# Fitting a helical minibinder to a flavin reductase

The binder covered a largely hydrophobic patch of strands on a flavin reductase from a Phycisphaeraceae bacterium, bordered by loops and a few charged side chains.

Target sequence: MASPTESVVARALAMMPGGTYLITACFEGKRAGATAHAAMPCSIEPLLVAVSSRKGHGIEPIIRDSRHFALCLIDPSDRLMSRKFCSMSREADAFDSLPMETLVSGSPVIKRSVLAFDCEVVRHFDMEADHELYIGRVLAARIYSPGLFGR

Starting binder, a 64-residue minibinder: SEEDRKLLLRAFNFAVSRAKNSSDSGVIEQSKYFIKLLFKIMQKSDDVSEEEKKEVKETKNKFQ

Backbone model:
């Protein structure tokens, strides 16, 4: 069964609510972020997430080359984070002044998120439509919500 | 591959379970989106059997 660390990650994955998720990645110092079209857990054992992302976005080569991504749930009441990623014209501006960390893969995790998952790519399904599907193995998770544990 | 088949079916069944069992409209909407997306991927897959494709289609049609 799951180790204590995997049990915490599985609990975070089970808490994965509906909402707007941000996909982030980093390769050789180049950071990228994009709004996911959709995201959900797709397995608890093994720990997997499914993410749909827009084809042709600049994050695609970063995820491909790093083979990792992070998935961050945006707090819908956080107007700063929403504005940075809704109206962003430059990648650097989106990440400026945001409190960030890395967990395992090097993908940037934004600490203003409700929760975040740090993932390795298991499979990438290229669609003929305008979106793609990534299946990621969850390596680590963090819960940042202000309301969960007095934070 | 057999791993791809297992991943697709696992994700599809997970999405169905979430759509059936959640009271959160955002979760339901996301789950229905993935039901439709995974259906499309599986219909084009050489790894998913015709029998499985039929079952997936019948299940997907329940989520109009």
């Amino acid at each position: 069964m799951a180790s204590p660390t995997e049990s915490v990650v599985a609990r975070a994955l089970a808490m994965m609510p509906g909402g707007t998720y941000l996909i982030t990645a980093c390769f050789e110092g180049k950071r990228a972020g994009a709004t996911a079209h959709a995201a959900m857990p797709c397995s608890i054992e093994p720990l997997l997430v499914a993410v749909s992302s827009r084809k042709g976005h600049g994050i695609e080569p970063i995820i491909r080359d790093s083979r990792h991504f992070a998935l961050c749930l945006i707090d819908p009441s956080d107007r700063l984070m929403s504005r940075k990623f809704c109206s962003m014209s430059r990648e650097a501006d989106a990440f400026d002044s945001l409190p960030m960390e890395t967990l395992v893969s090097g993908s940037p995790v934004i600490k203003r998120s409700v929760l975040a998952f740090d993932c390795e790519v298991v499979r990438h399904f290229d669609m003929e439509a305008d979106h793609e599907l990534y299946i990621g193995r969850v390596l680590a998770a963090r819960i940042y919500s202000p309301g969960l544990f007095g934070r | 591959s057999e791993e791809d088949r297992k991943l697709l079916l696992r994700a599809f069944n997970f999405a169905v379970s979430r759509a059936k069992n959640s009271s959160d409209s955002g979760v339901i909407e996301q789950s229905k989106y993935f039901i439709k997306l995974l259906f499309k991927i599986m219909q084009k897959s050489d790894d998913v059997s015709e029998e499985e494709k039929k079952e997936v289609k019948e299940t997907k049609n329940k989520f109009q």

The binder's first helix ran past target Arg123 and Phe125 toward the stretch from Met40 to Ile44. Its second helix lay over target His37 to Met40, Ala50 to Ser52, Met127 and Leu133. All structures and binding effects described here were computed, not measured. The starting design served as the first lead.

## Asp4Gly, Arg10Tyr and Gln30Phe

With Asp4Gly, Arg10Tyr and Gln30Phe, the modelled interaction became much weaker, and no reliable pose emerged. Glycine could not keep the salt bridge to target Arg123, and phenylalanine lacked the polar group that had bonded to the target's Ala39 backbone. Either loss may have mattered.

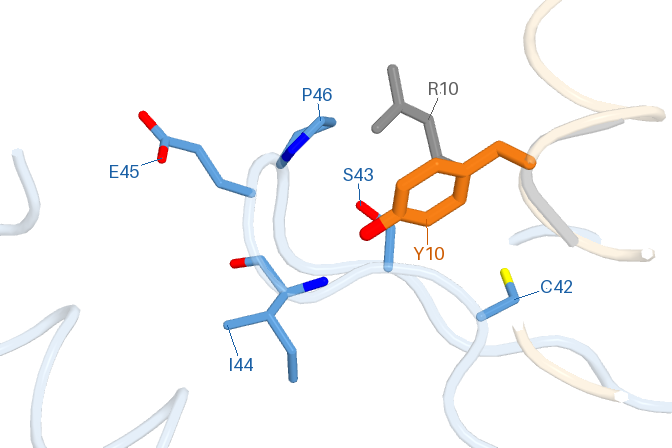
Arg10Tyr, overlaid on the earlier pose near target Ser43, with the old side chain gray, the new one orange and target residues blue. Here and below, any dashes link polar atoms that lie close in one sampled model; the description keeps to bonds found in a majority of the models.

## Asp4Tyr, Leu7Trp and Ala15Trp

The Asp4Tyr, Leu7Trp and Ala15Trp variant was predicted to bind far more weakly and could not be placed with confidence. Large rings may have crowded the first helix, where binder Asp4 and Leu7 had met target Arg123, and Ala15 had rested against target Met40.

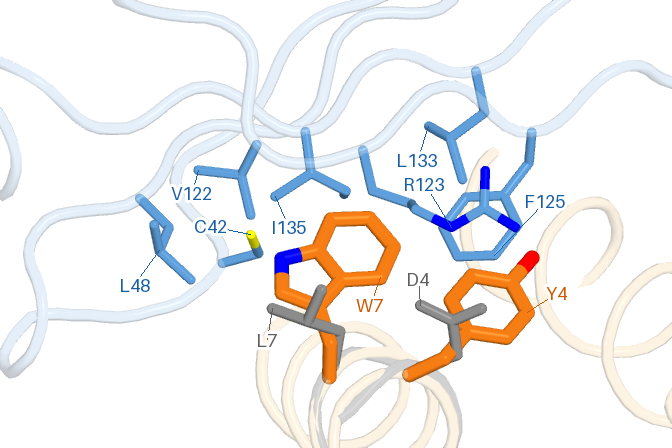
Leu7Trp and Asp4Tyr, overlaid on the earlier pose near target Arg123 and Phe125.

## Phe14Val, Arg18Gly and Gln30Asn

Phe14Val, Arg18Gly and Gln30Asn sharply weakened predicted binding, leaving the pose uncertain. Binder Phe14 had spanned target Pro41 to Ile44, while Arg18 had lain against target Met40 and Pro41. Shortening both plausibly stripped away much of that packing.

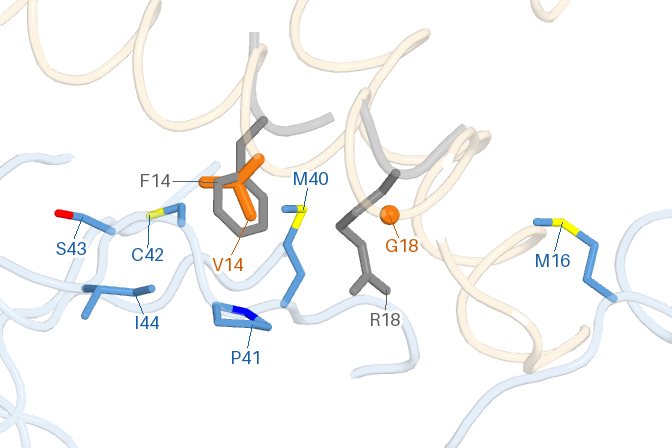
Phe14Val and Arg18Gly beside target Met40 to Ile44.

## Arg10His, Phe34Leu and Ile41Phe

For Arg10His, Phe34Leu and Ile41Phe, the computed interaction was much weaker, with no dependable structure. Binder Phe34 had sat centrally among target Ala38, Met40, Ala50 and Leu133. Leucine may have underfilled that space, though the other changes could also have contributed.

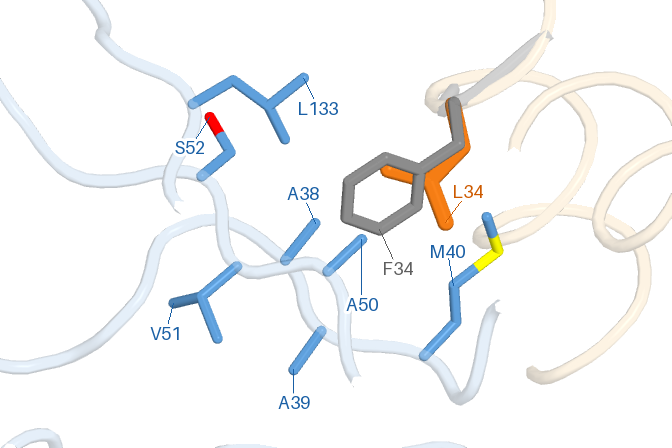
Phe34Leu, overlaid on the earlier pose among target Ala38, Met40, Ala50 and Leu133.

## Arg10Thr, Ser17Asn and Leu38Phe

Arg10Thr, Ser17Asn and Leu38Phe left predicted binding about the same, and the lead stood. Binder Phe38 packed against target Leu133 and Ile135, but Thr10 only grazed the target and position 17 stayed out of steady contact. Binder Asp4 and Ile41 lost some packing, perhaps offsetting the gain.

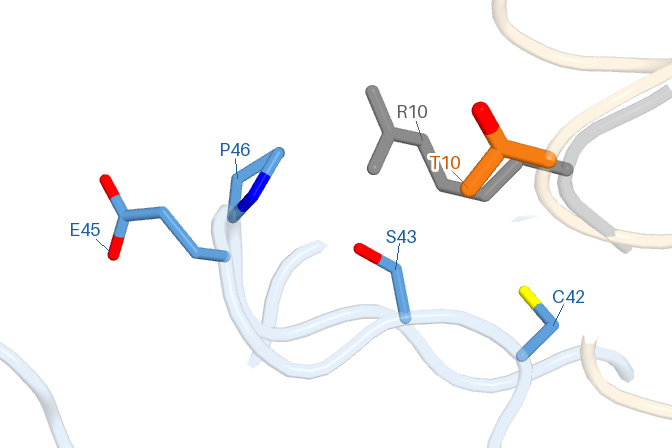
Arg10Thr beside target Cys42 and Ser43.

## Leu8Ile, Arg10Val and Lys44Met

Combining Leu8Ile, Arg10Val and Lys44Met made the modelled interaction far weaker and the pose unreliable. Methionine could not replace lysine's salt bridge to target Glu128. Isoleucine and valine, which branch close to the backbone, may also have suited the first helix less well.

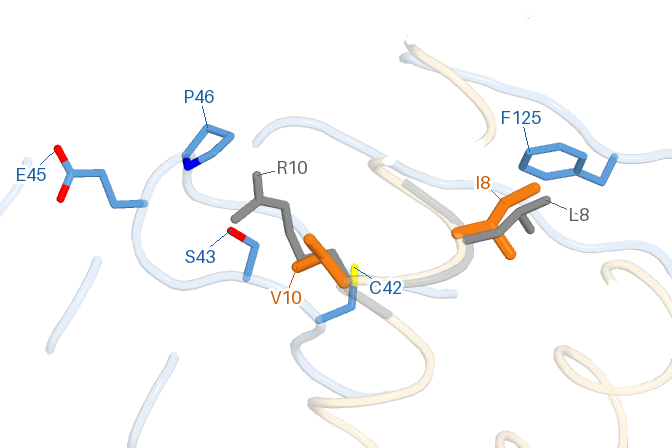
Arg10Val and Leu8Ile, overlaid on the earlier pose near target Ser43 and Phe125.

## Asp4Met, Leu8Lys and Lys44Glu

After Asp4Met, Leu8Lys and Lys44Glu, predicted binding fell steeply. Binder positions 4 and 8 still packed on target Phe125, but the salt bridges to target Arg123 and Glu128 both vanished. Binder Glu44 made no steady contact, possibly repelled by the like charge of Glu128.

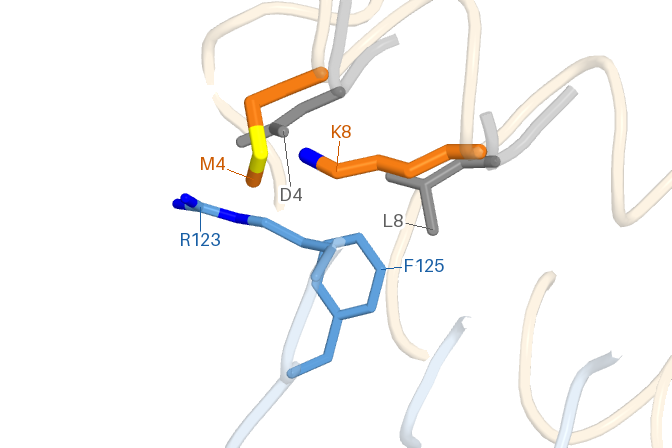
Asp4Met and Leu8Lys beside target Arg123 and Phe125.

## Gln30Asp, Leu37Ala and Lys40Phe

Gln30Asp, Leu37Ala and Lys40Phe strengthened the modelled interaction, and all were carried into a new lead. Where lysine had only brushed target Met127, binder Phe40 packed against both Met127 and Glu128. The smaller Ala37 gave up most of its packing but may have made room for that ring. Binder Asp30 traded a backbone hydrogen bond for packing on target Ala38. No change could be credited alone.

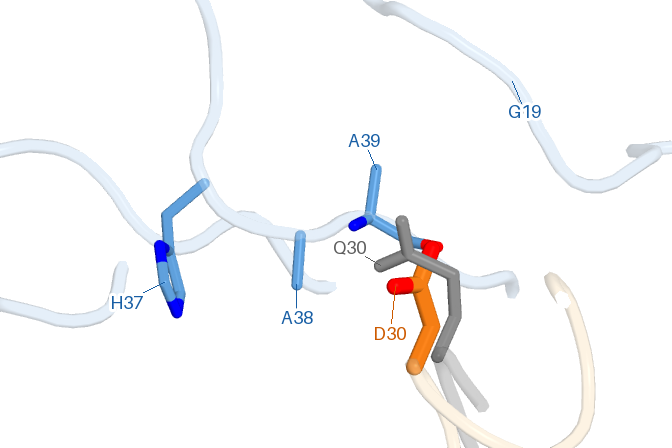
Gln30Asp beside target Ala38 and Ala39.

## Leu8Tyr, Phe14Leu and Tyr33Trp

The variant carrying Leu8Tyr, Phe14Leu and Tyr33Trp was predicted to bind more weakly than the current lead. Binder Tyr8 kept contact with target Phe125, but Leu14 no longer reached target Ser43 or Ile44. Lacking tyrosine's hydroxyl, binder Trp33 lost the hydrogen bond to target Ser52.

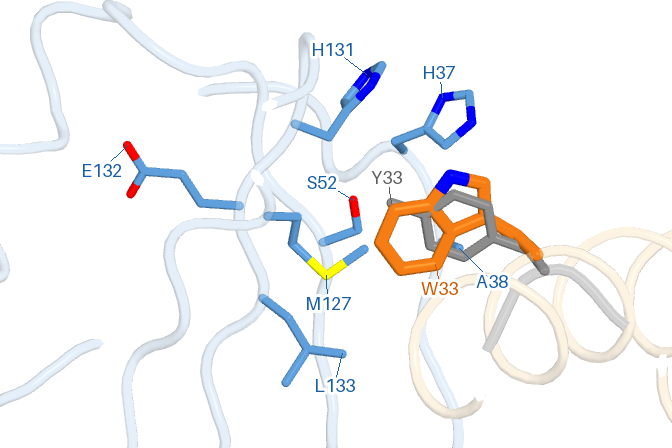
Tyr33Trp beside target His37, Ala38 and Ser52.

## Leu7Phe, Ala11Val and Ala37Val

Leu7Phe, Ala11Val and Ala37Val gave a much weaker computed interaction. Yet binder Phe7 gained target Leu48 and Phe125, Val11 kept target Cys42, and Val37 packed on target Met127. Binder Arg10 and Phe34 lost contacts, hinting at a shifted fit, but the contacts did not readily explain so large a drop.

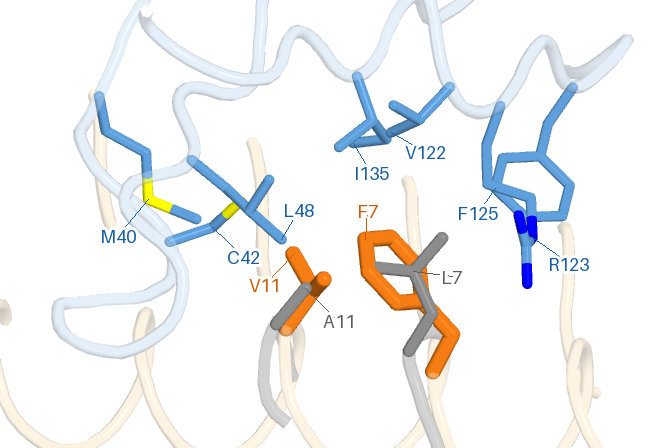
Leu7Phe and Ala11Val near target Cys42, Leu48 and Phe125.

## Phe14His, Arg18Met and Asp24Glu

With Phe14His, Arg18Met and Asp24Glu, predicted binding was far weaker and no trustworthy pose was found. In the current lead, binder Arg18 and Asp24 hydrogen-bonded to the backbone of target Met16 and Gly18, respectively. Methionine could not donate that bond, and the longer glutamate may have fitted poorly.

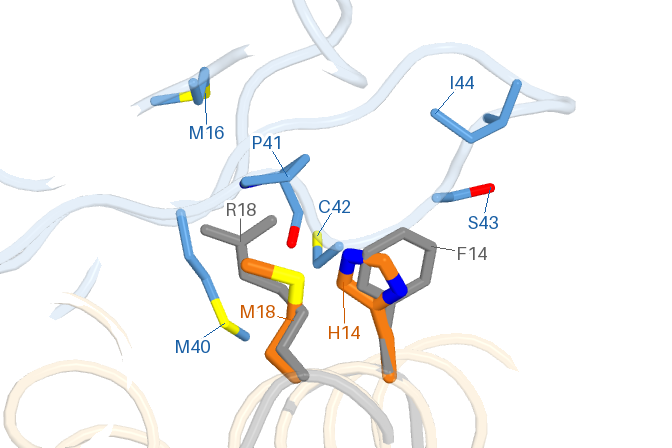
Phe14His and Arg18Met, overlaid on the earlier pose near target Met16 and Pro41.

## Ala15Phe, Asp24Asn and Phe40Asn

Ala15Phe, Asp24Asn and Phe40Asn greatly weakened the modelled interaction, leaving the binder's placement in doubt. As with tryptophan earlier, a ring at position 15 may have collided with target Met40. Asparagine at binder position 40 also offered little hydrophobic surface to target Met127.

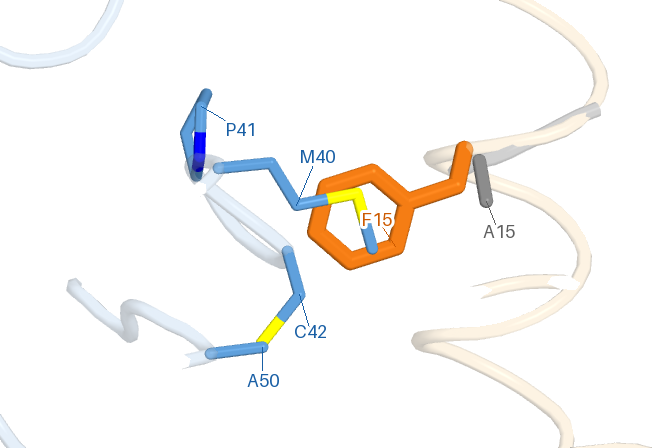
Ala15Phe, overlaid on the earlier pose beside target Met40.

## Leu7Arg, Leu8Phe and Val27Tyr

Leu7Arg, Leu8Phe and Val27Tyr produced a variant expected to bind much more weakly, without a credible pose. Binder Leu7 had packed on target Arg123 and Ile135, so arginine there risked charge repulsion. The new rings may have crowded target Phe125 and Pro17.

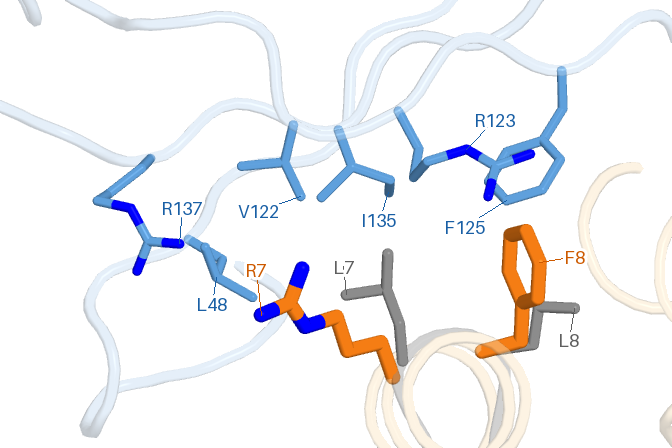
Leu7Arg and Leu8Phe, overlaid on the earlier pose near target Arg123, Phe125 and Ile135.

## Arg10Leu, Ala11Leu and Tyr33Ser

Under Arg10Leu, Ala11Leu and Tyr33Ser, the computed interaction weakened sharply. Binder Ser33 scarcely reached target His37 and Ala38 and lost the bond to Ser52. Binder Leu10 gave up a hydrogen bond to the target's Glu45 backbone. Although binder Leu11 gained target Ile135, Phe14 slipped off target Ser43 and Ile44.

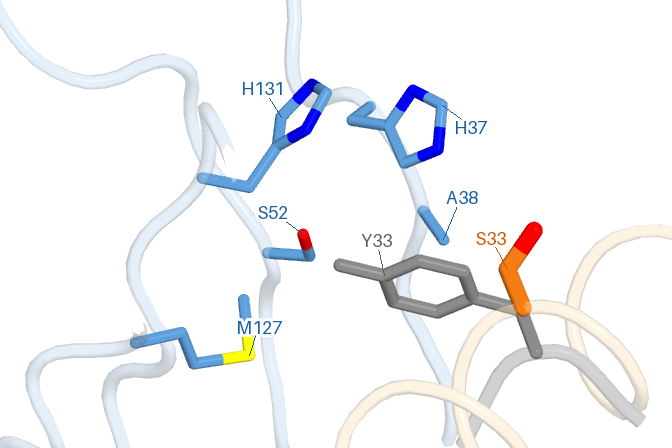
Tyr33Ser beside target His37, Ala38 and Ser52.

## Leu7Trp, Phe14Met and Phe40Tyr

Leu7Trp, Phe14Met and Phe40Tyr lowered predicted affinity. Binder Tyr40 added a hydrogen bond to target Glu128, but Trp7 lost target Ile135. Like leucine before it, binder Met14 missed target Ser43 and Ile44, suggesting that this stretch suited a broad ring.

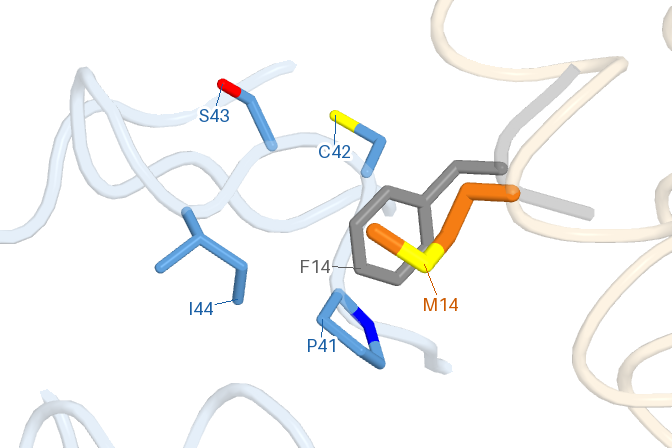
Phe14Met beside target Pro41 to Ile44.

## Phe34Tyr, Ala37Met and Phe40Tyr

The Phe34Tyr, Ala37Met and Phe40Tyr variant was predicted to bind far more weakly. Binder Tyr34 hydrogen-bonded to the backbone of target Ala38, Ala50 and Ser52 but lost Leu133, and those bonds may not have repaid the cost of burying a hydroxyl. Binder Met37 packed on target Met127 and Leu133, possibly displacing Tyr40, which made only glancing contact.

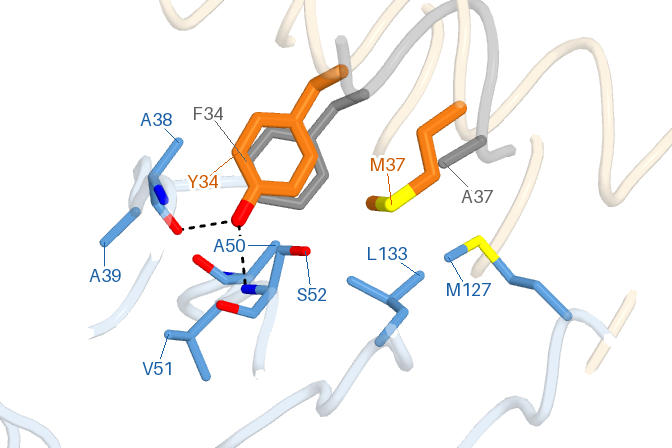
Phe34Tyr and Ala37Met near target Ala50, Ser52, Met127 and Leu133.

## Asp4Glu, Arg10Thr and Leu38Phe

With Asp4Glu, Arg10Thr and Leu38Phe, the modelled interaction grew stronger, and this variant became the current lead. Binder Glu4 kept the salt bridge to target Arg123 while reaching Phe125. Binder Phe38 extended its packing from target Leu133 to Ala50 and Ile135, and Thr10 kept target Ser43 but lost the Glu45 bond. Arg10Thr and Leu38Phe had appeared earlier without a net gain, so Glu4 or the altered second helix may have made the difference.

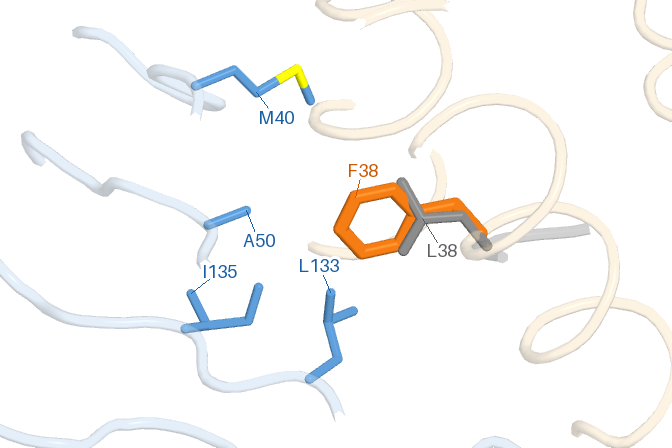
Leu38Phe beside target Ala50, Leu133 and Ile135.

## Ala11Ile, Ser17Gly and Ser31Ala

Ala11Ile, Ser17Gly and Ser31Ala made little difference to predicted binding and were not kept. Binder Ile11 gained target Ile135 while Leu7 lost it, suggesting an exchange of packing. Binder Gly17 made no steady contact, and Ala31 only skimmed target Met40.

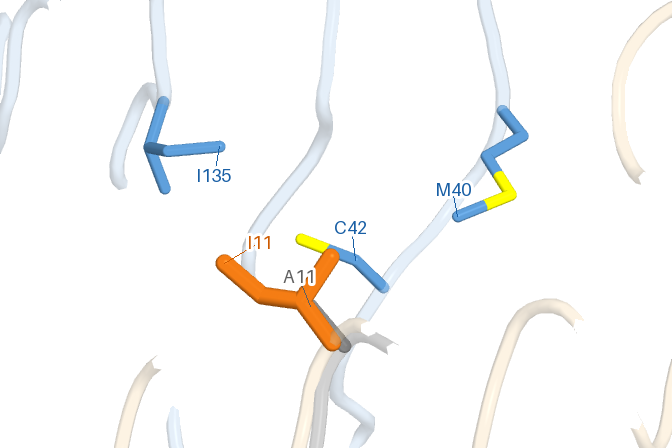
Ala11Ile near target Cys42 and Ile135.

## The final design

The best design carried Asp4Glu, Arg10Thr, Gln30Asp, Leu37Ala, Leu38Phe and Lys40Phe. It was predicted to bind far more tightly than the start, with a confidently modelled interface.

Final sequence: SEEERKLLLTAFNFAVSRAKNSSDSGVIEDSKYFIKAFFFIMQKSDDVSEEEKKEVKETKNKFQ

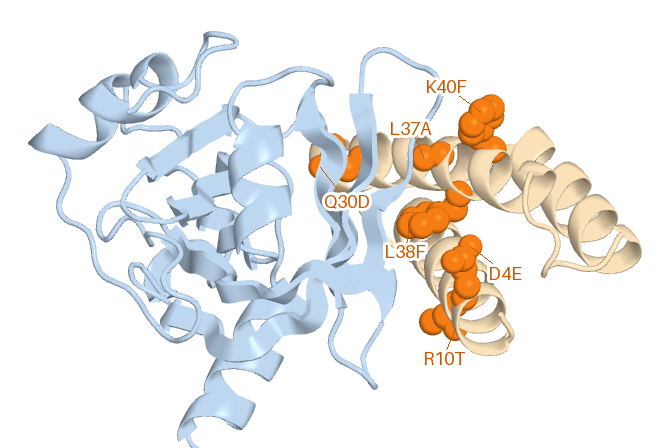
The final complex, with the target pale blue, the binder pale orange and side chains that differ from the start as orange spheres.

## What this target wanted

Because changes came in groups, preferences at single positions remained inferences. The predictions favored phenylalanine at binder positions 34 and 38 over the target's hydrophobic strands, at 14 along target Pro41 to Ile44, and at 40 against target Met127, paired with a small Ala37. Binder Leu7, Leu8 and Ile41 supplied aliphatic packing around target Phe125 and Ile135.

The favored polar anchors were an acid at binder position 4 facing target Arg123, Tyr33 bonding to target Ser52, and Arg18, Asp24 and Asp30 bonding to the target's backbone.

The predictions argued against bulky rings at binder positions 7, 8 and 15, smaller side chains at 14 and 33, leucine or tyrosine at 34, and like charges facing target Arg123 or Glu128. Added contacts tended to accompany stronger modelled binding only when the existing anchors stayed in place.